# Design review: an antibody Fv against bovine FKBP2

The target is the FKBP-type domain of bovine peptidyl-prolyl cis-trans isomerase FKBP2.

Target sequence: GDVLHMHYTGKLEDGTEFDSSLPQNQPFVFSLGTGQVIKGWDQGLLGMCEGEKRKLVIPSELGYGERGAPPKIPGGATLVFEVELLKIE

Starting Fv, numbered sequentially along each chain: VH: EVQLVQSGAEVKKPGSSVKVSCKASGYILRDYLTSWVRQAPGQGLEWMGVIDLLLDILNYAQKFQGRVTITADESTSTAYMELSSLRSEDTAVYYCARHSEDDTEVLAYWGQGTLVTVSS VL: NFMLTQPHSVSESPGKTVTISCTRSSGSIKSISFQWYQQRPGSAPTTVIYENSKRPSGVPDRFSGSIDSSSNSASLTISGLKTEDEADYYCQSTDILTRAVVFGGGTKLTVL

Here is the predicted structure of the unmutated complex.
């Protein structure tokens, strides 16, 4: 339920980047544990402290599943995120 | 054939709620994202929220947070959008839209729209 | 988590070319995808460009889309303008993490 301000870079397993908050240096803001993001984020970001950096390796069942989010994320994809928690509200 | 059929026009008083339905045919509702978009007279398109039943993702535009509820009933293949605490500025045409299979960022199929008029 | 900015209106004569811009305030420049919709009065929008530059079946090749990575922006270009092209045009992009859809403010194209 907490509102998190994050920087992140998301990549496919082969290193292909599909999204990042770092260009334009604008934090991504969302409510944790509420289904606003994929399950791998809602689970993997629990217990983060402000200033903490974390690497998440998200299997497809906690990401975008067999459907994926084409064209950027194919079905069955494992996702690798590098995240930094900037602020908790 | 993919088709989205919405409930009919409604006239509501300020302070009340409206629930618009969107009956999907030609596809399985759970397999695709459904967004709700509104357009006030003479104004632009305004995204309200999205539901992804497969991934359990539900998001609302910040402007509507706390007033909008998007749900779906898979047994009837129907999505719903409920907007509460209505004001005159909520007068608009409300659309449901299904996202594309091949590019999930595209709103490929649109319902016919539901006019909701809020007046005293 | 971002905004899309479009000019409010553009106008141009039949047979000429018009370009409508759309600037995204944030996000990865390499992964940004823009869609364009045409809307005539009384109708739901229809897709004219997706994945920055692709046309759905039935959209004439005089409609084209492009992006400029350095300015984080997209352009819809309509050449050989016809009076039937007079409509409102919206750019759109999506936040992949939240699936949030963002529309630009819309551009009214007048063909005079």
């Amino acid at each position: 339920g907490d509102v998190l301000h994050m920087h992140y870079t998301g990549k496919l397993e082969d290193g292909t980047e599909f999204d990042s908050s770092l260009p334009q240096n604008q934090p991504f803001v969302f409510s944790l544990g509420t289904g606003q993001v994929i399950k791998g984020w809602d689970q993997g970001l629990l217990g983060m402290c402000e200033g903490e950096k974390r690497k998440l390796v998200i299997p497809s069942e906690l990401g975008y599943g067999e459907r994926g989010a084409p064209p950027k994320i194919p079905g069955g994809a494992t996702l690798v995120f590098e995240v930094e928690l900037l602020k908790i509200e | 054939e993919v088709q989205l059929v919405q409930s009919g026009a409604e006239v509501k008083k300020p302070g009340s709620s409206v629930k618009v339905s969107c009956k999907a045919s030609g596809y399985i509702l759970r397999d695709y994202l459904t967004s709700w978009v509104r357009q006030a007279p003479g104004q632009g398109l305004e995204w309200m929220g999205v539901i992804d039943l497969l991934l359990d993702i539900l998001n609302y535009a910040q402007k509507f947070q706390g007033r909008v509820t998007i749900t779906a009933d898979e047994s009837t293949s129907t999505a719903y959008m409920e907007l509460s605490s209505l004001r005159s500025e909520d007068t608009a045409v409300y659309y449901c839209a299904r996202h594309s299979e091949d590019d999930t960022e595209v709103l490929a199929y649109w319902g016919q729209g539901t006019l909701v008029t809020v007046s005293s | 988590n971002f905004m899309l900015t479009q000019p409010h209106s553009v106008s141009e004569s039949p047979g000429k070319t018009v370009t409508i811009s759309c600037t995204r305030s944030s996000g990865s420049i390499k992964s940004i995808s823009f869609q364009w919709y045409q809307q005539r009065p009384g109708s739901a929008p229809t897709t004219v460009i997706y994945e920055n530059s692709k046309r759905p079946s039935g959209v004439p090749d005089r409609f084209s889309g492009s992006i400029d990575s350095s300015s984080n922006s997209a352009s819809l270009t309509i050449s050989g303008l016809k009076t039937e092209d007079e409509a409102d045009y919206y750019c759109q992009s999506t936040d992949i993490l939240t699936r949030a859809v963002v529309f630009g403010g819309g551009t009214k194209l007048t063909v005079l």

All complexes described here were modelled, and the binding outcomes are predictions drawn from them, not measurements.

## 1. VH Leu54→Glu + VH Ile57→Glu + VL Thr98→Asn

This mutant had lower predicted affinity than the starting design and was dropped. In CDR-H2, Glu54 gained a salt bridge to target Arg67 but approached the like charge of target Glu66. VH Glu57 left target Val37 and Ile38 for Lys39, which lost its salt bridge to VH Asp56. In CDR-L3, Asn98 gave up threonine's packing against target Phe28. The new polar contacts may not have repaid these losses, but no edit was tested alone.

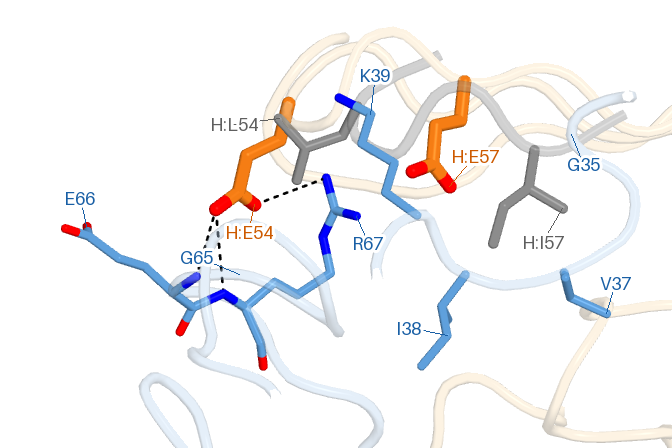
VH Leu54→Glu + VH Ile57→Glu, with old side chains gray, new ones orange and target residues, including Val37, Ile38, Lys39, Glu66 and Arg67, blue. In every panel, a dashed line is a polar contact in that particular model; the description keeps to bonds found in a majority of the models.

## 2. VL Gly27→Thr

The modelled interaction was essentially unchanged, so glycine stayed. Both residues only grazed target Pro23 and Gln24 from CDR-L1. Elsewhere, VL Lys30 gained contact with target Glu17 and Pro23, while VH Ile57 lost target Val37 and Ile38.

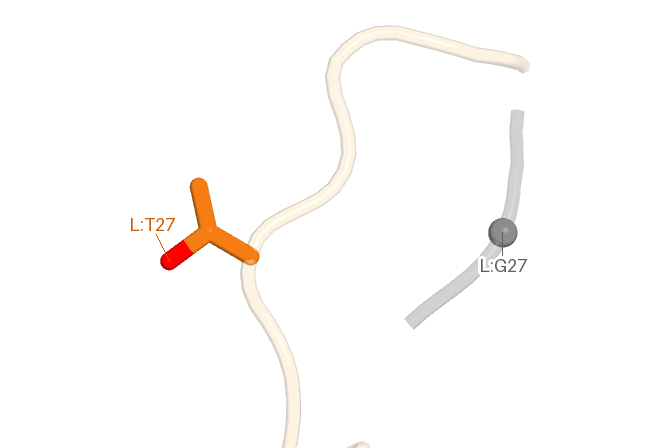
VL Gly27→Thr, with the old binder laid onto the new pose.

## 3. VH Asp102→Tyr

Predicted affinity held level, and the edit was not kept. Like aspartate, tyrosine at this CDR-H3 position scarcely reached target Pro70 and Pro71. Aromatic rings can stack against proline, but this one found no substantial contact.

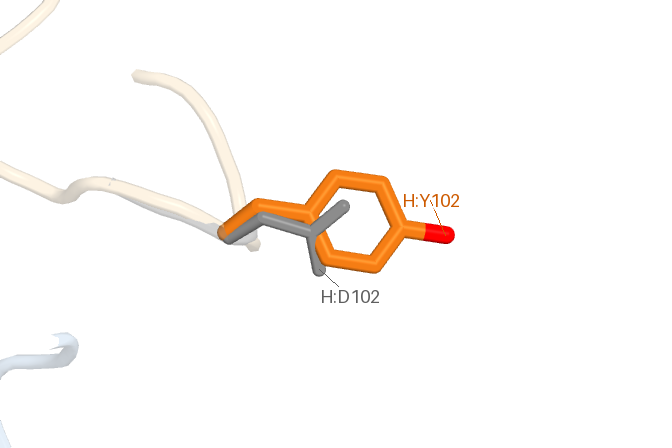
The site of VH Asp102→Tyr.

## 4. VL Ile32→Glu

This edit made little difference to predicted affinity and was set aside. In CDR-L1, isoleucine had only brushed target Lys72. Glutamate offered a complementary charge but formed no salt bridge, remaining at the margins of target Lys72 and Gln24.

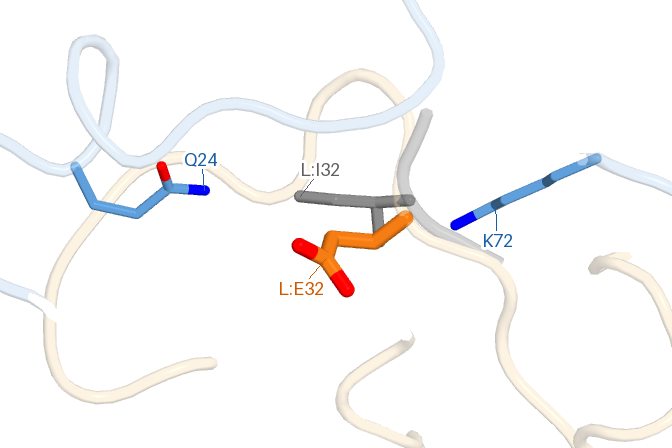
VL Ile32→Glu with target Gln24 and Lys72.

## 5. VH Arg30→Val + VL Ser31→Glu + VL Ile96→Arg

The modelled interaction got weaker, leaving the starting Fv as the best design so far. In CDR-L3, Ile96 had nestled among target Phe18, Asp19, Ala69, Lys72 and Ile73. Arginine formed a salt bridge with Asp19, but lost the packing against Phe18, Ala69 and Ile73 and brought positive charge near Lys72.

VL Glu31 lost serine's hydrogen bond to the target Phe18 backbone and sat near acidic target Glu17. VH position 30 stayed peripheral. Lost nonpolar contact and charge repulsion are plausible causes, though their shares are unknown.

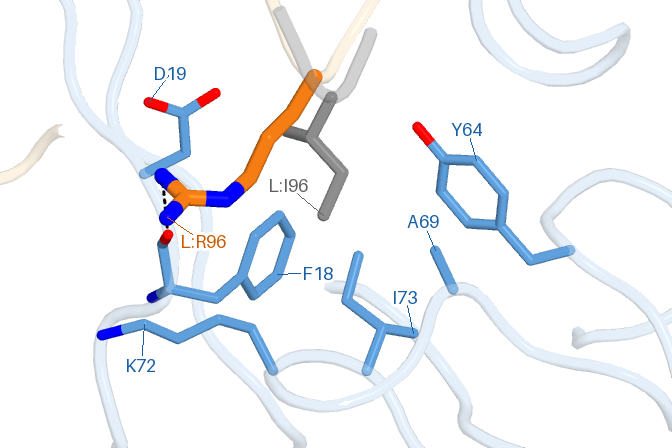
VL Ile96→Arg with target Phe18, Asp19, Tyr64, Ala69, Lys72 and Ile73.

## 6. VH Leu58→Ile

Predicted affinity was about the same, and leucine was retained. Its backbone had hydrogen-bonded to that of target Gly35, whereas isoleucine made only glancing contact. This CDR-H2 bond therefore seemed dispensable.

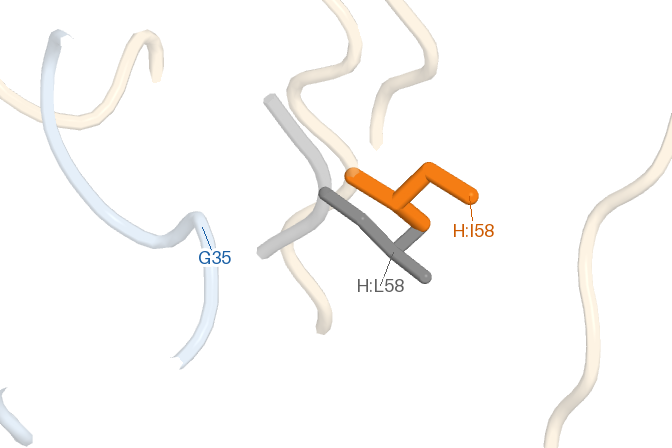
VH Leu58→Ile with target Gly35.

## 7. VH Asp56→Asn

The modelled interaction was neither stronger nor weaker, so aspartate stayed. Asparagine still lay against target Lys39 but, being neutral, lost the salt bridge. That CDR-H2 charge pair apparently contributed little net benefit.

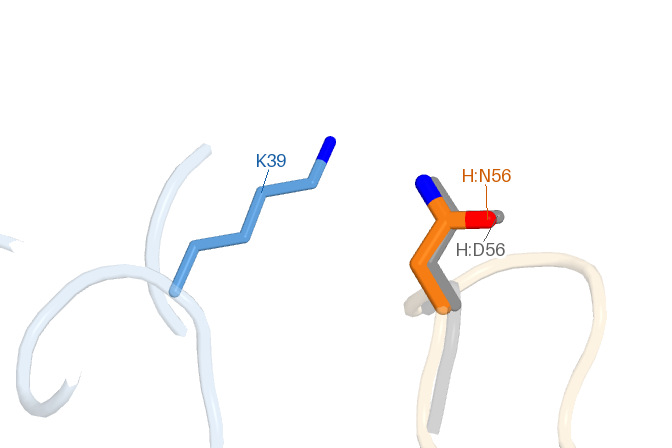
VH Asp56→Asn with target Lys39.

## 8. VH Asp103→Ser + VL Asp95→Ser + VL Arg99→Met

Predicted affinity was higher, and this mutant became the best design so far. In CDR-L3, Ser95 removed a negative charge beside target Asp19, while Met99 removed a positive charge beside target Arg67 and preserved contact with target Tyr64. In CDR-H3, Ser103 loosened the contact with target Pro71.

Relief of repulsion is the likeliest explanation, since no new contact appeared. The edits arrived together, so none can take individual credit.

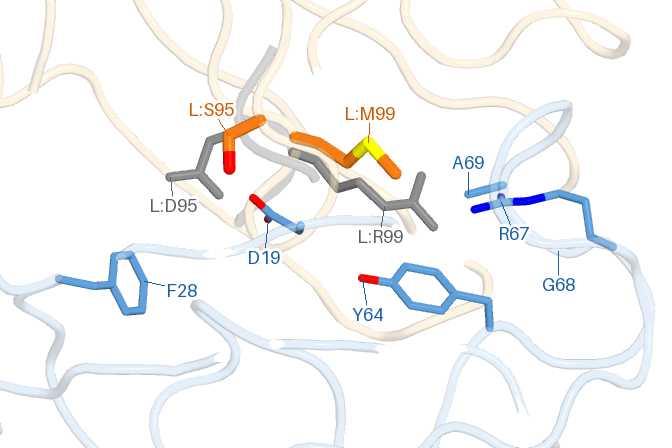
VL Arg99→Met + VL Asp95→Ser with target residues including Asp19, Tyr64 and Arg67.

## 9. VH Glu105→Trp + VL Ser28→Val + VL Ser31→Leu

Against mutant 8, the modelled interaction weakened, and these edits were discarded. In CDR-H3, Trp105 exchanged a salt bridge with target Lys72 for contact with target Ala69. In CDR-L1, Val28 made a backbone hydrogen bond to target Gln24, and Leu31 settled against target Glu17 and Phe18. Elsewhere, VH Asn59 lost its hydrogen bond to target Gln36, and VL Ile96 lost target Ile73. These losses may have outweighed the added packing.

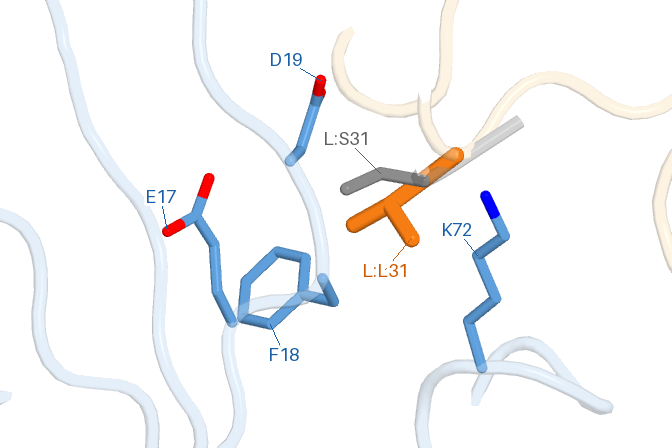
VL Ser31→Leu with target Glu17, Phe18, Asp19 and Lys72.

## 10. VH Asp102→Glu + VL Ser31→Thr + VL Met99→His

A slight rise in predicted affinity over mutant 8 made this the best design so far. VL Thr31 kept the backbone hydrogen bond to target Lys72 and, with one more methyl group than serine, rested against target Glu17 and Phe18. VL His99 largely withdrew from target Tyr64, and VH Glu102 remained at the fringe of target Pro70 and Pro71. Threonine's packing may have helped, but its effect was not isolated.

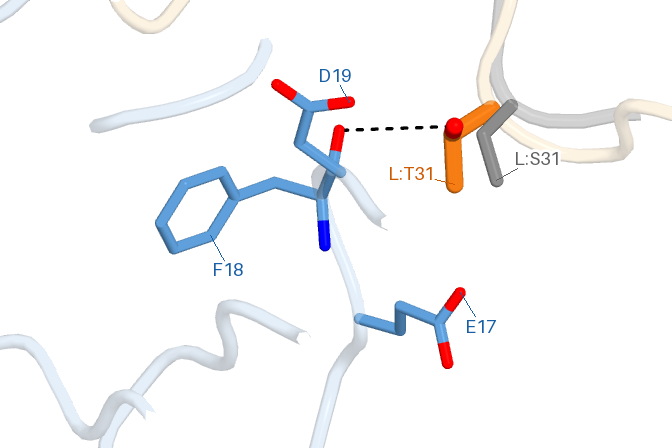
VL Ser31→Thr with target Glu17, Phe18 and Asp19.

## 11. VL Ala100→Ile

No appreciable change in predicted affinity followed, and alanine stayed. Neither residue made a consistent target contact from this CDR-L3 position. VL Thr31 lost its packing against target Glu17 and Phe18, which cautions against giving those contacts much weight.

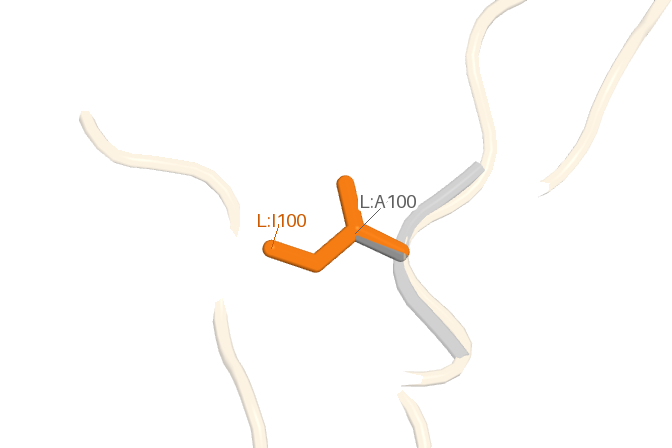
The site of VL Ala100→Ile.

## 12. VH Leu33→Ile

The modelled interaction became slightly stronger, and the edit was carried forward. In CDR-H1, leucine had hardly reached target Arg67, whereas isoleucine lay against it. Branching nearer the backbone may fit the arginine side chain better without adding bulk. VH Asp56 also regained its packing against target Lys39.

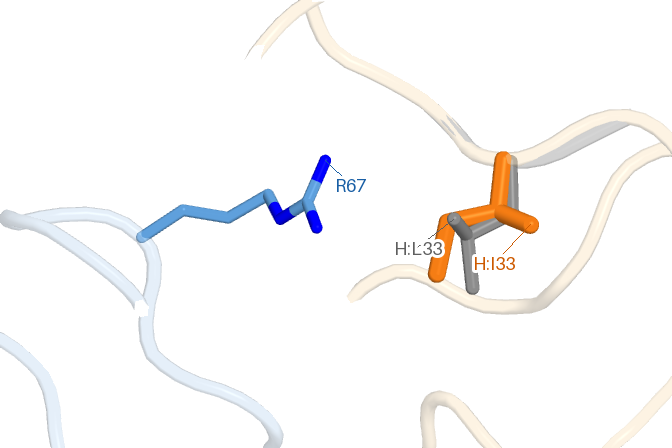
VH Leu33→Ile with target Arg67.

## 13. VH Ile33→Glu + VH Leu55→Glu + VL Ser26→Ile

Predicted affinity was far lower than for mutant 12, which remained the best design so far. VH Glu33 lost the close contact with target Arg67. VH Glu55 left the ring of target Tyr64 for Gly65 and Arg67, hydrogen-bonding to the target backbone. Neither glutamate formed a salt bridge with Arg67.

VL Ile26 lost serine's hydrogen bond to target Gln26, and VH Ile57 slipped off target Val37 and Ile38. The combined result suggests that the surface around Arg67 favors nonpolar packing despite its charge, although the VL edit may also have contributed.

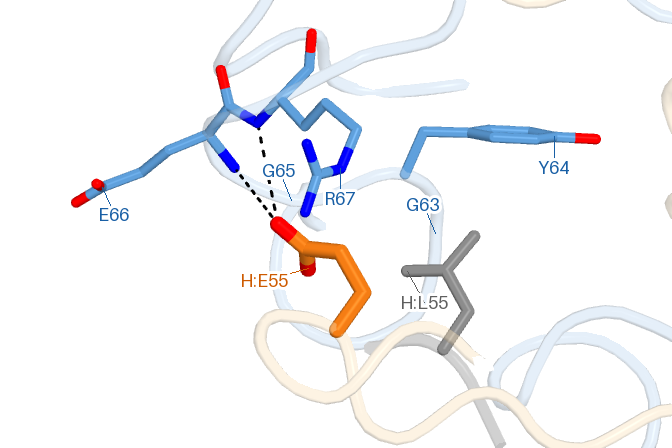
VH Leu55→Glu with target Gly63, Tyr64, Gly65, Glu66 and Arg67.

## 14. VL His99→Glu

The edit left predicted affinity much as it was and was not adopted. Histidine had only skimmed target Tyr64 and Arg67, while glutamate formed a salt bridge with Arg67. The contacts do not explain the lack of gain, though the cost of stripping water from both charges may have offset their attraction.

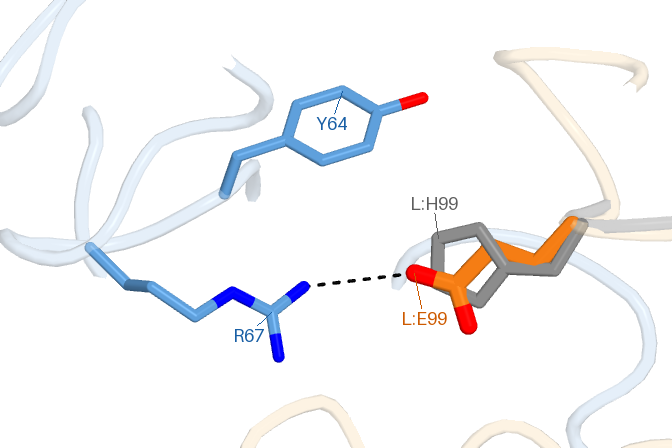
VL His99→Glu with target Tyr64 and Arg67.

## 15. VL Leu97→Lys

This edit weakened the modelled interaction and was rejected. From CDR-L3, leucine had occupied a hydrophobic pocket formed by target Tyr8, Phe28, Val37 and Trp41. Lysine kept contact with Tyr8 and Phe28, adding a hydrogen bond to Tyr8 and a salt bridge to target Asp19, but lost Val37 and Trp41. These polar bonds probably could not compensate for placing a charge in a less well filled pocket.

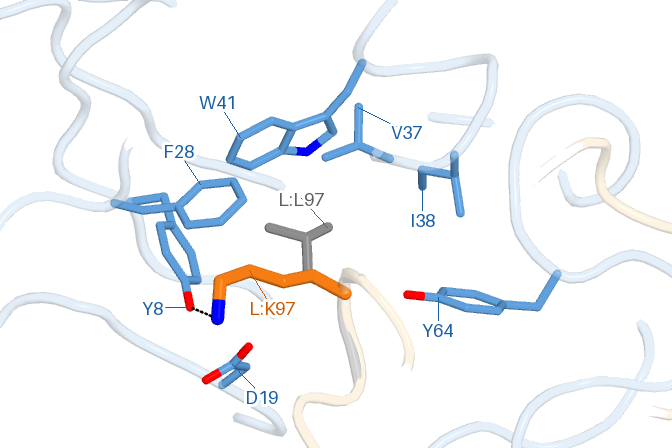
VL Leu97→Lys with target residues including Tyr8, Asp19, Phe28, Val37 and Trp41.

## The resulting design

Mutant 12 was the best overall, with far higher predicted affinity than the starting Fv. It accumulated the edits of mutants 8, 10 and 12, amounting to VH Leu33→Ile + Asp102→Glu + Asp103→Ser and VL Ser31→Thr + Asp95→Ser + Arg99→His.

Final sequence: VH: EVQLVQSGAEVKKPGSSVKVSCKASGYILRDYITSWVRQAPGQGLEWMGVIDLLLDILNYAQKFQGRVTITADESTSTAYMELSSLRSEDTAVYYCARHSEESTEVLAYWGQGTLVTVSS VL: NFMLTQPHSVSESPGKTVTISCTRSSGSIKTISFQWYQQRPGSAPTTVIYENSKRPSGVPDRFSGSIDSSSNSASLTISGLKTEDEADYYCQSTSILTHAVVFGGGTKLTVL

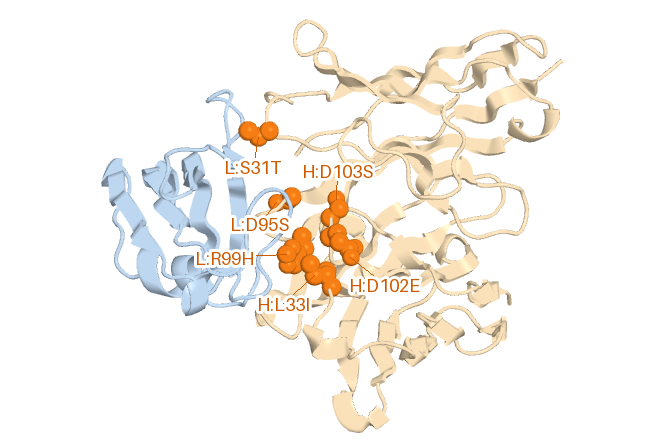
The whole final complex, with the target pale blue, the binder pale orange and side chains that differ from the start as orange spheres.

## What this target wants from a binder

The predictions favor a hydrophobic CDR-L3 core: VL Leu97 in the target's aromatic pocket, VL Ile96 against target Phe18, Ala69 and Ile73, and VL Thr98 against target Phe28. Of these, only Leu97 was tested alone.

Around target Tyr64 and Arg67, they favor aliphatic side chains at VH 33, 54 and 55, beside the existing salt bridge from VH Asp52. The preferred model also kept VH Thr104 bonded to the target Pro70 backbone and VH Glu105 paired with target Lys72, with small neutral residues at VL 31 and 95. Methionine, histidine and glutamate all appeared acceptable at VL 99.

The predictions argue against placing like charges near target Glu17, Asp19, Arg67 or Lys72, and against trading nonpolar packing for a salt bridge. Extra bulk at VL 27, VL 100 or VH 102 brought no predicted gain on its own.